The target was a metalloprotease, or possibly a single domain of one.

Target sequence: MRIHVHRTGGFAGVDRRAEVDTSGRPDADDWQDLAKQAVATGRTEPPVGVPDGFSYQITVDGRTVYCSDPRLTKEQRSLITKVMKEGA

The starting binder was an antibody Fv: VH: EVQLVQSGAEVKKPGSSVKVSCKASGGDWDWIIISWVRQAPGQGLEWMGGIVPLGGYPNYAQKFQGRVTITADESTSTAYMELSSLRSEDTAVYYCARADLGNEDGSNILRSWGQGTLVTVSS VL: NFMLTQPHSVSESPGKTVTISCTRSSGSIGSNYVYWYQQRPGSAPTTVIYRNDQRPSGVPDRFSGSIDSSSNSASLTISGLKTEDEADYYCQSLDSSVSTVVFGGGTKLTVL

The two are predicted to dock like this:
């Protein structure tokens, strides 16, 4: 499973991209469960008019969803954190 | 309860450097922004820069580019601001402030403030 | 890059209403949220208004914020003035074009 996160906008102004390939990892099932939960509540189109907040594009095996401050779910926050810390 | 506790006051000579610490407690370190704001005696607030610890990239005000370094240490939940080549006009109270991201109230960029650190630069 | 301009000082009597303006020099005031901070002497600033017009928990409802696109400004209004409202007040917005935080110059409120 290939998970890509793109963070744009927000206070610091620096775009951040991170990606993880979960294939062959011992925790691959945990990644799959988290990714499924995070994308289930994502939007199909980018949100409009979110001043000052970060926007996130999450792509899982070619399927893209969008979410943004201030309304991230717990699962979206966990996935973004995990990808940003463990990804490249 | 979210708190920011800063290191103590410092007296420095011109040309030296100062490094101020800002320890965060409460909330989620991975989902904060830390800003550094200074205030010279009798003057207004001046933003120096900030960092988003998740992602690790600092951002600096142009005036301080090349003299300021902002870092974050996840293991201690502490941010640092280092200002080099100190001059007398760098005498100020240095504040850290934080925002908490990704929740319903997360857009308040400078929601919580540290107590301030007086840095005095004198010969 | 834009600037935020505030009056240097304002004063009013207890029980009255004061309004502190915050005018943006370029671009629309509505492009980014406006925040307002109160600073008493010897203390760190505290938030009194966030996201243009929202009050944090514990801030009295006599504090209000507004945006006026026609004058390209934000306003902090304090009704029923009390002597403890005597402080410096700063507006703040994000300059998204250069990813920086912009403060207004500050307004000293005197309650006579």
């Amino acid at each position: 499973m290939r998970i890509h996160v793109h963070r744009t906008g927000g206070f610091a102004g620096v775009d951040r991209r991170a990606e993880v390939d979960t294939s062959g990892r011992p925790d691959a099932d945990d990644w799959q469960d988290l990714a499924k939960q995070a994308v289930a509540t994502g939007r199909t189109e980018p949100p409009v008019g979110v001043p000052d907040g970060f926007s996130y594009q999450i792509t899982v095996d070619g399927r893209t969803v969008y979410c943004s401050d201030p309304r991230l779910t717990k699962e979206q926050r966990s996935l973004i954190t995990k990808v940003m810390k463990e990804g490249a | 309860e979210v708190q920011l506790v800063q290191s103590g006051a410092e007296v420095k000579k011109p040309g030296s450097s100062v490094k101020v610490s800002c320890k965060a407690s409460g909330g989620d370190w991975d989902w904060i922004i830390i800003s550094w704001v200074r205030q010279a005696p009798g003057q207004g607030l001046e933003w120096m820069g900030g960092i988003v610890p998740l992602g690790g990239y600092p951002n600096y005000a142009q005036k301080f580019q090349g003299r300021v370094t902002i870092t974050a240490d996840e293991s201690t939940s502490t941010a640092y601001m280092e200002l080099s080549s100190l001059r007398s006009e760098d005498t100020a109270v240095y504040y850290c402030a934080r925002a908490d991201l990704g929740n319903e109230d997360g857009s308040n960029i400078l929601r919580s403030w540290g107590q301030g650190t007086l840095v005095t630069v004198s010969s | 890059n834009f600037m935020l301009t505030q009056p240097h000082s304002v004063s009013e009597s207890p029980g009255k209403t004061v309004t502190i303006s915050c005018t943006r020099s370029s671009g629309s005031i509505g492009s980014n949220y406006v925040y307002w901070y109160q600073q008493r002497p010897g203390s760190a600033p505290t938030t009194v208004i966030y996201r243009n017009d929202q009050r944090p928990s514990g801030v009295p409802d006599r504090f209000s914020g507004s945006i006026d696109s026609s004058s390209n400004s934000a306003s902090l209004t304090i009704s029923g003035l009390k002597t403890e409202d005597e402080a410096d007040y700063y507006c703040q917005s994000l300059d998204s074009s250069v990813s920086t935080v912009v403060f207004g110059g500050g307004t000293k409120l005197t309650v006579l």

One side of the target site was helical, with Arg77 and Lys85 flanking Ile80, Thr81 and Met84. Strands contributed Arg7, Arg16, Phe54 and Tyr56, while loops supplied a glycine-rich stretch around Phe11, the Pro51–Asp52 pair and the segment from Asp69 to Leu72.

All structures and binding changes described here were computational predictions, not laboratory measurements. Binder residues are marked heavy or light, and all others belong to the target. Numbering is sequential along each chain rather than by an antibody scheme. The parent means the best design at that point.

## Candidate 1

Heavy tryptophan 31 went to phenylalanine, heavy leucine 54 to isoleucine, light asparagine 32 to lysine and light leucine 94 to serine. The tryptophan had nestled against Tyr56, Leu72, Arg77 and Ile80 and hydrogen-bonded to Thr81, while heavy Leu54 lay against Thr81, Met84 and Lys85. Both light residues had contacted Asp52, with the leucine also covering Phe11.

The result was a large predicted loss, with no reliable binding geometry to inspect. Shrinking hydrophobic side chains on both sides of the interface was a plausible cause.

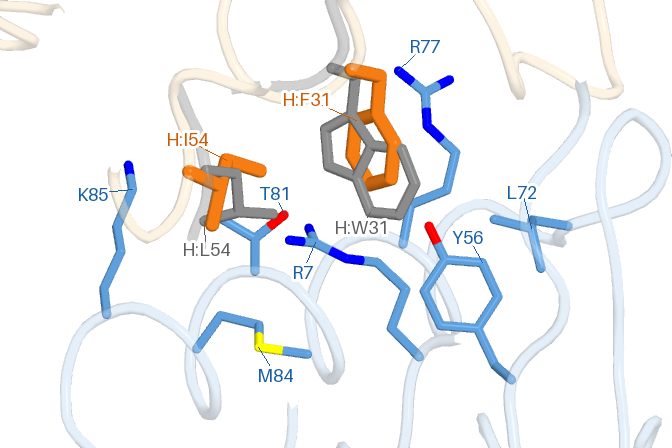
Heavy tryptophan 31 to phenylalanine and leucine 54 to isoleucine near Tyr56, Arg77 and Met84, with old side chains gray, new ones orange and target residues blue. Each close-up shows one of several predicted models, with close polar atoms joined by dashes; the description keeps to bonds found in a majority of the models.

## Candidate 2

The edits were heavy leucine 54 to histidine, heavy glutamate 104 to methionine and light serine 99 to tryptophan. The leucine had rested on the helix, the glutamate had formed a salt bridge with Arg71, and the serine had grazed the Phe11 loop.

This combination was computed to be strongly unfavorable, and the binder could not be placed with confidence. Losing the charge pair, weakening helix packing or crowding the loop could each have contributed.

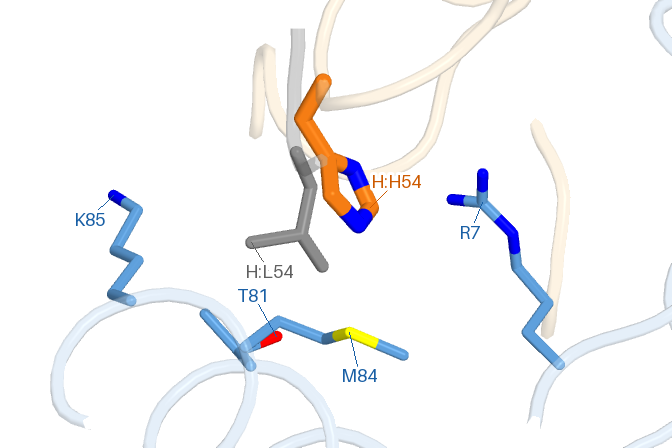
Heavy leucine 54 to histidine beside Arg7, Thr81, Met84 and Lys85.

## Candidate 3

A single edit took heavy leucine 101 to isoleucine. This CDR-H3 residue had leaned on Phe54, its backbone hydrogen-bonded to Arg77.

The candidate outperformed the parent in silico and replaced it. Heavy Ile101 kept the Phe54 contact but lost the hydrogen bond, so the contacts did not explain the gain. Branching nearer the backbone may have suited the loop's shape.

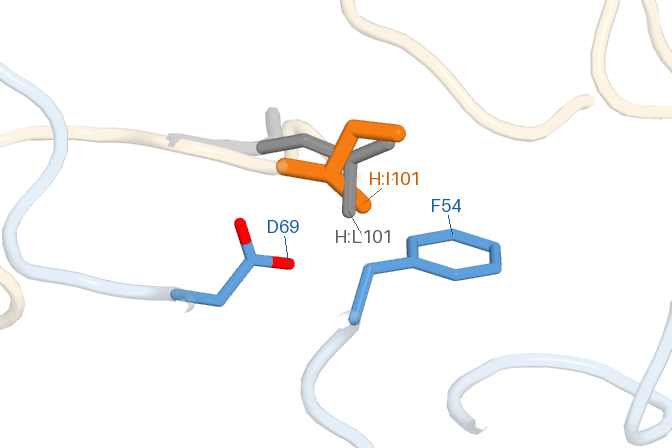
Heavy leucine 101 to isoleucine with Phe54 and Asp69.

## Candidate 4

Heavy tryptophan 31 changed to tyrosine, heavy tyrosine 57 to histidine, light tyrosine 33 to valine and light serine 99 to methionine. The tryptophan had occupied the patch around Tyr56, and heavy Tyr57 had brushed Val14 and Asp15. Light Tyr33 had covered Pro51 and Asp52, and the serine had hydrogen-bonded to the Ala12 backbone.

These edits were predicted to diminish binding sharply. Heavy Tyr31 held Arg77 and Thr81 but no longer reached Tyr56, Leu72 or Ile80, suggesting that a single ring was too small. A new salt bridge from light Arg51 to Asp52 did not rescue the design.

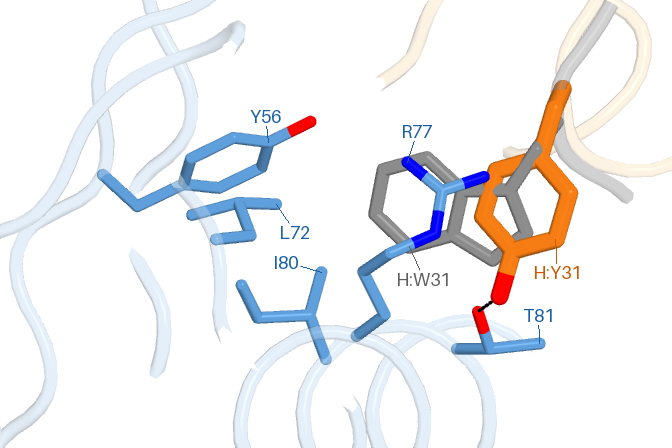
Heavy tryptophan 31 to tyrosine among Tyr56, Leu72, Arg77, Ile80 and Thr81.

## Candidate 5

Here heavy glycine 102 went to aspartate, heavy serine 107 to threonine and light serine 99 to glutamine. The glycine's backbone had bonded to Asp69 and light Ser99 to Ala12, whereas heavy Ser107 had no lasting contact.

A predicted gain made this the new parent. Heavy Asp102 formed a salt bridge with Arg77, settled against Pro70 and Leu72, and hydrogen-bonded to the Arg71 and Leu72 backbone, apparently outweighing repulsion from nearby Asp69. Light Gln99 bonded to the backbone of Gly9, Ala12 and Gly13, while heavy Thr107 only skimmed the target. Exposed loop backbone offers partners for polar side chains, so the aspartate and glutamine may both have helped, though neither was tested alone.

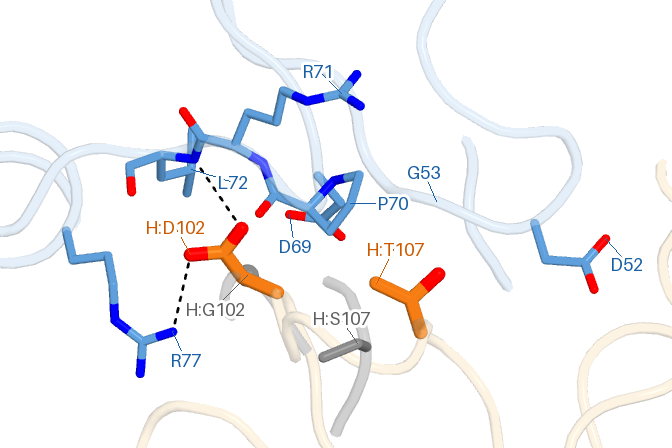
Heavy glycine 102 to aspartate and serine 107 to threonine near Asp52, Asp69, Arg71, Leu72 and Arg77.

## Candidate 6

The heavy chain carried aspartate 30 to leucine, leucine 54 to glutamate and tyrosine 57 to phenylalanine. The aspartate had paired with Lys85, the leucine had lain along the helix, and the tyrosine had met Val14 and Arg16.

The candidate underperformed badly in silico. Roles were roughly exchanged: heavy Leu30 contacted Thr81 and Met84, and heavy Glu54 paired with Lys85. However, heavy Asp28 left Arg77 for Lys85, heavy Val52 lost Arg7 and Phe54, and heavy Phe57 merely grazed Ala12. Similar chemistry in different places seemingly unsettled the neighbors.

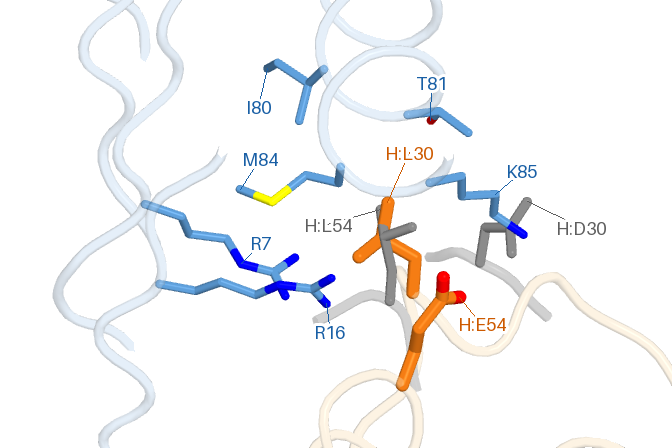
Heavy leucine 54 to glutamate and aspartate 30 to leucine around Arg7, Arg16, Met84 and Lys85.

## Candidate 7

Heavy leucine 54 to isoleucine, heavy aspartate 102 to glycine and heavy asparagine 103 to aspartate came with light asparagine 32 to lysine. The old residues had respectively contacted the helix, paired with Arg77, brushed Pro70 and bonded to Asp52.

The set was computed to be unfavorable. Heavy Gly102 gave up the salt bridge and hydrogen bonds, heavy Ile54 lost Lys85, and light Lys32 lay against Pro51 without pairing with Asp52. The lost polar contacts probably mattered, but no edit was isolated.

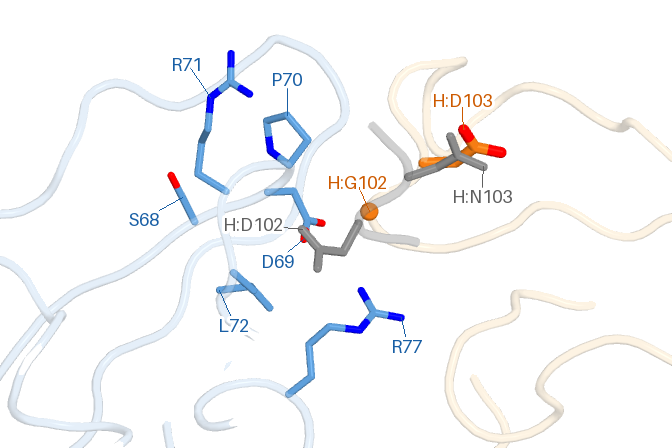
Heavy aspartate 102 to glycine and asparagine 103 to aspartate beside Ser68 through Leu72 and Arg77.

## Candidate 8

The only edit was heavy proline 58 to threonine, at a CDR-H2 position that had made glancing contact with Ala12 and Val14.

It brought a predicted loss. The threonine found no stable partner, heavy Ile33 and heavy Val52 both came off Phe54, and the valine also lost Arg7. Proline's restricted backbone may have helped position the residues that did the packing.

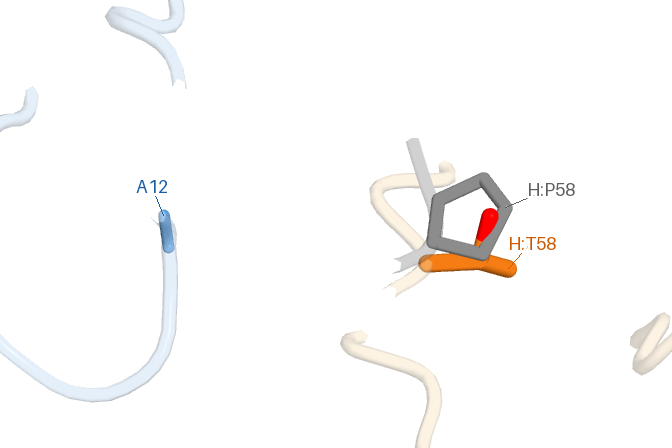
Heavy proline 58 to threonine near Ala12.

## Candidate 9

All edits were in the heavy chain: tryptophan 31 to leucine, glycine 55 to glutamine, tyrosine 57 to histidine and asparagine 108 to histidine. The tryptophan had spanned Tyr56 and the helix, the glycine and tyrosine had both contacted Arg16, and the asparagine had no steady partner.

Predicted binding fell steeply, and no dependable pose emerged. Leucine was probably too small to replace the indole, and removing glycine may have strained CDR-H2.

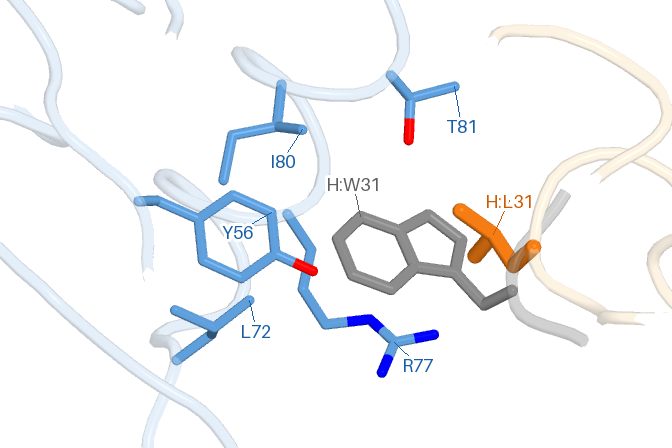
Heavy tryptophan 31 to leucine, laid onto the parent's pose, with Tyr56, Leu72, Arg77 and Ile80.

## Candidate 10

Heavy serine 35 went to proline, heavy asparagine 59 to aspartate, heavy asparagine 103 to methionine and light glutamine 99 to glycine. The heavy residues had respectively skimmed Phe11, rested on Ala12 and grazed Pro70, while the glutamine had bonded along the Phe11 loop.

A large predicted loss followed. Light Gly99 made none of those hydrogen bonds, and heavy Val52 lost Phe54. Proline, which cannot donate a backbone hydrogen bond, may also have disturbed the antibody's fold.

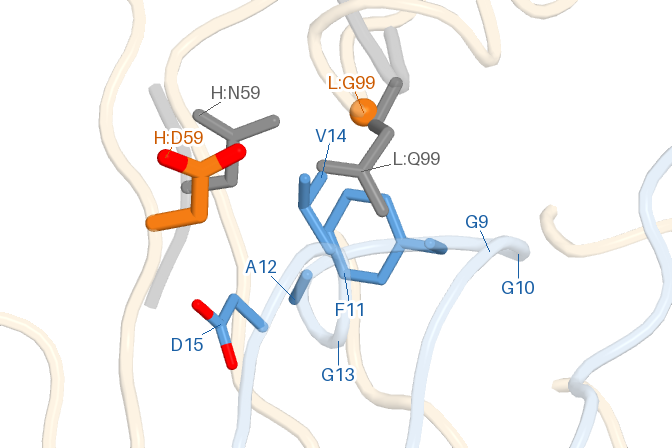
Light glutamine 99 to glycine and heavy asparagine 59 to aspartate along Gly9 through Asp15.

## Candidate 11

This candidate combined heavy aspartate 30 to glutamate, heavy proline 58 to valine, heavy leucine 110 to phenylalanine and light tyrosine 33 to proline. The aspartate had paired with Lys85 and the tyrosine had engaged Pro51 and Asp52. The others had little or no contact.

It underperformed the parent in silico. Heavy Glu30 preserved the salt bridge, but light Pro33 lost a backbone hydrogen bond to Asp52. Heavy Val52 left Arg7 and Phe54, as in candidate 8, again suggesting a supporting role for heavy Pro58.

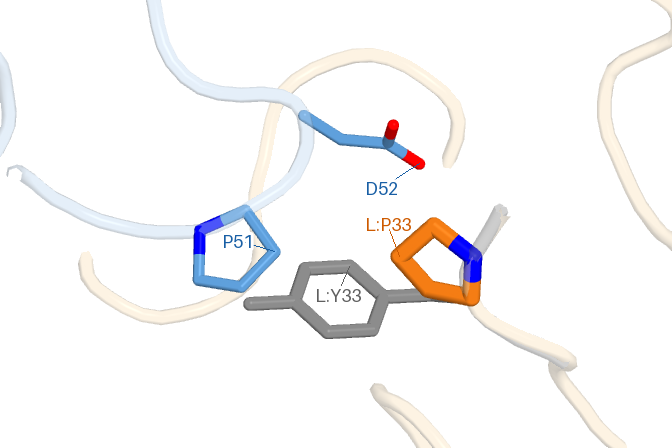
Light tyrosine 33 to proline at Pro51 and Asp52, with the parent laid onto the new pose.

## Candidate 12

The heavy chain received leucine 54 to asparagine, glycine 56 to isoleucine, asparagine 59 to leucine and aspartate 102 to phenylalanine. The leucine had contacted the helix, the asparagine Ala12, and the aspartate Arg77 and the Leu72 loop. The glycine had no regular partner.

Together they were computed to be highly unfavorable, leaving the complex's geometry uncertain. Phenylalanine could not reproduce aspartate's polar interactions, and asparagine was probably a poor match for Met84.

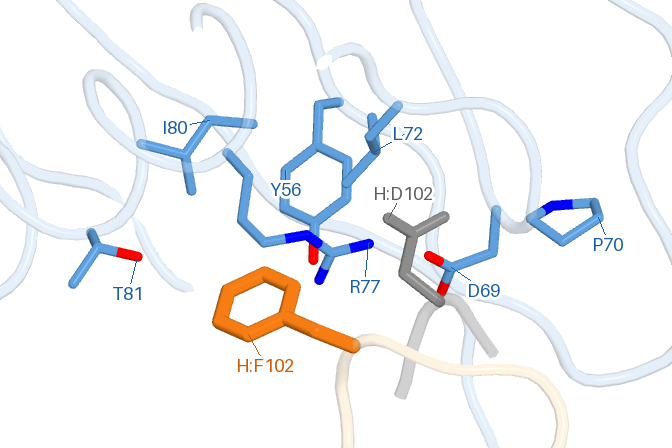
Heavy aspartate 102 to phenylalanine near Tyr56, Asp69, Leu72 and Arg77.

## Candidate 13

In the heavy chain, aspartate 28 went to glutamine, tryptophan 31 to asparagine, valine 52 to aspartate and glycine 55 to glutamine. Their partners had been Arg77, the Tyr56 patch, Arg7 with Phe54, and Arg16, respectively.

The edits were predicted to diminish binding greatly. With no trustworthy pose, the reason could only be inferred: a salt bridge was removed while hydrophobic contact residues became polar.

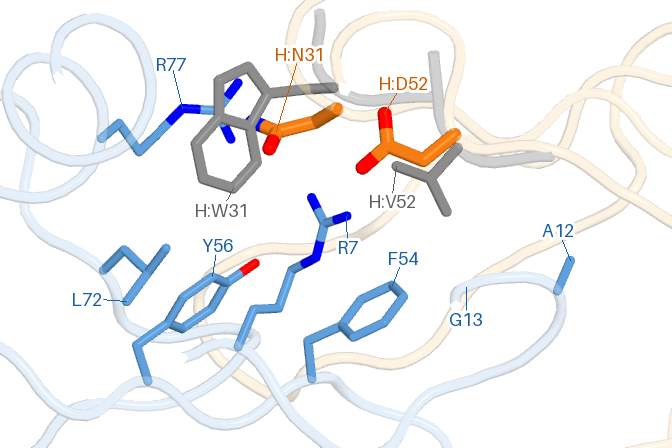
Heavy valine 52 to aspartate and tryptophan 31 to asparagine, laid onto the parent's pose, with Arg7, Phe54, Tyr56 and Arg77.

## Candidate 14

The edits were heavy proline 53 to valine, heavy tyrosine 57 to threonine, heavy asparagine 103 to serine and light valine 101 to leucine. The proline had no consistent contact, the tyrosine had met Val14 and Arg16, the asparagine had brushed Pro70, and the valine had touched Phe11.

The combination was predicted to boost binding and became the parent. Heavy Thr57 retained only Val14, light Leu101 stayed on Phe11, and the other two positions gained nothing. A larger aliphatic side chain may have fitted Phe11 more snugly, but the contacts left the gain unexplained.

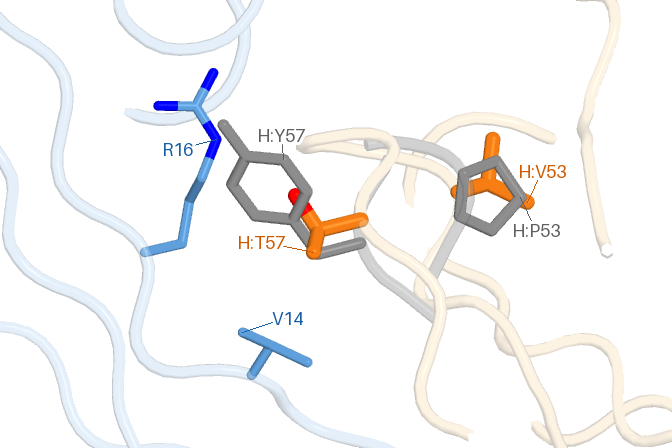
Heavy tyrosine 57 to threonine and proline 53 to valine with Val14 and Arg16.

## Candidate 15

Heavy asparagine 108 to phenylalanine accompanied light tyrosine 33 to isoleucine, light tyrosine 35 to leucine and light glutamine 99 to asparagine. In this parent, heavy Asn108 had touched Phe11, light Tyr33 had covered Pro51 and Asp52, light Tyr35 had skimmed Asp52, and light Gln99 had bonded to Ala12.

The outcome was a predicted loss, even though heavy Phe108 reached Gly10, Phe11 and Asp52. Light Asn99 still bonded to Ala12, but heavy Asn59 lost that partner. Reduced light-chain packing around Asp52 may have contributed, though the contacts gave no clear cause.

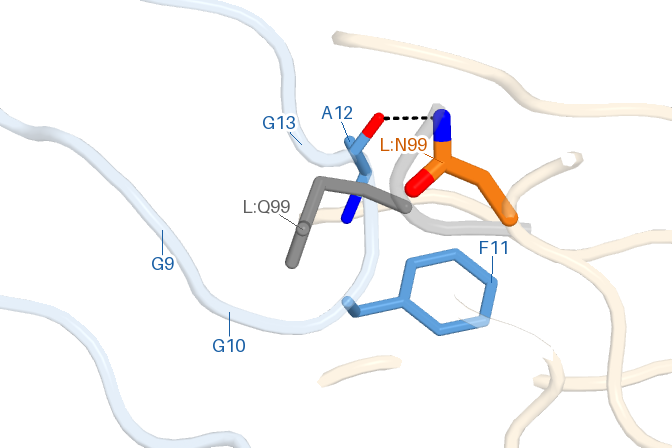
Light glutamine 99 to asparagine beside Gly9 through Gly13.

## Candidate 16

Light tyrosine 33 to histidine was tried alone, replacing the ring that had lain over Pro51 and Asp52.

The edit was roughly neutral in silico, so the parent stayed. Light His33 kept Pro51 but not Asp52, and light Gln99 added a hydrogen bond to Ala12. A smaller ring apparently sufficed against the target's proline.

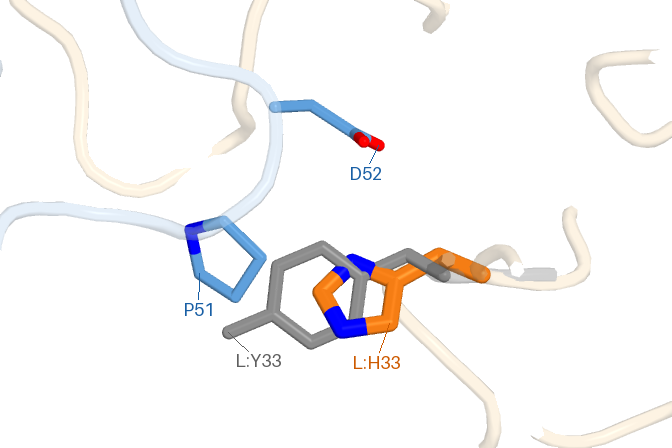
Light tyrosine 33 to histidine with Pro51 and Asp52.

## Candidate 17

Light threonine 100 went to serine at a CDR-L3 position without sustained target contact.

Predicted binding was essentially unchanged, and the edit was not kept. Serine also stayed clear of the target, so the missing methyl group presumably mattered little.

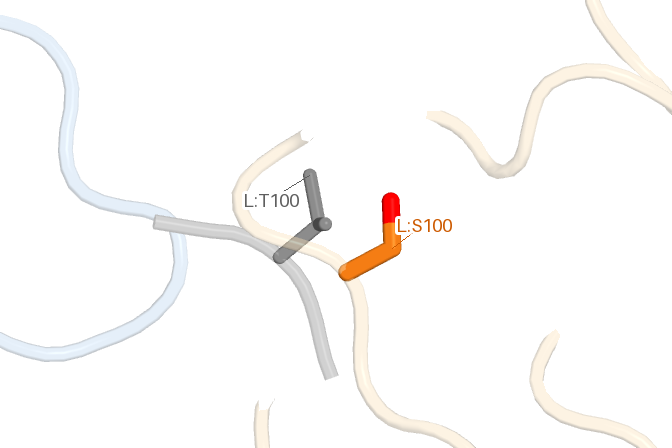
Light threonine 100 to serine, with no target residue near enough to draw.

## The resulting design

Candidate 14 was the best overall and far outperformed the starting design in silico: VH: EVQLVQSGAEVKKPGSSVKVSCKASGGDWDWIIISWVRQAPGQGLEWMGGIVVLGGTPNYAQKFQGRVTITADESTSTAYMELSSLRSEDTAVYYCARADIDSEDGTNILRSWGQGTLVTVSS VL: NFMLTQPHSVSESPGKTVTISCTRSSGSIGSNYVYWYQQRPGSAPTTVIYRNDQRPSGVPDRFSGSIDSSSNSASLTISGLKTEDEADYYCQSLDSSVQTLVFGGGTKLTVL

It carried the edits of candidates 3, 5 and 14: heavy Val53, Thr57, Ile101, Asp102, Ser103 and Thr107, plus light Gln99 and Leu101. Its interface was modelled with confidence.

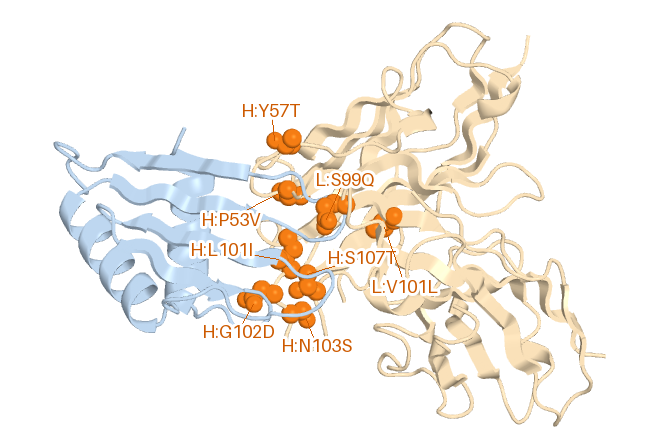
The final complex, with the target pale blue, the binder pale orange and side chains that differ from the start as orange spheres.

Along the helix, the predictions favored hydrophobic packing bordered by acids: a large aromatic at heavy Trp31, leucine at heavy 54, heavy Asp28 and Asp102 facing Arg77, and heavy Asp30 and Glu74 facing Lys85. They favored aliphatic partners for the target's phenylalanines, with heavy Ile33, Val52 and Ile101 on Phe54 and light Leu94 and Leu101 on Phe11. At the loops, they favored polar light Asn32 by Asp52, light Gln99 by Ala12, and an aromatic ring at light 33 over Pro51.

The predictions argued against replacing heavy Pro58 or pulling heavy Val52 off Phe54. Every candidate that replaced heavy Trp31, Leu54 or Asp102 also underperformed in silico, so these looked best left alone, although those edits always came with others.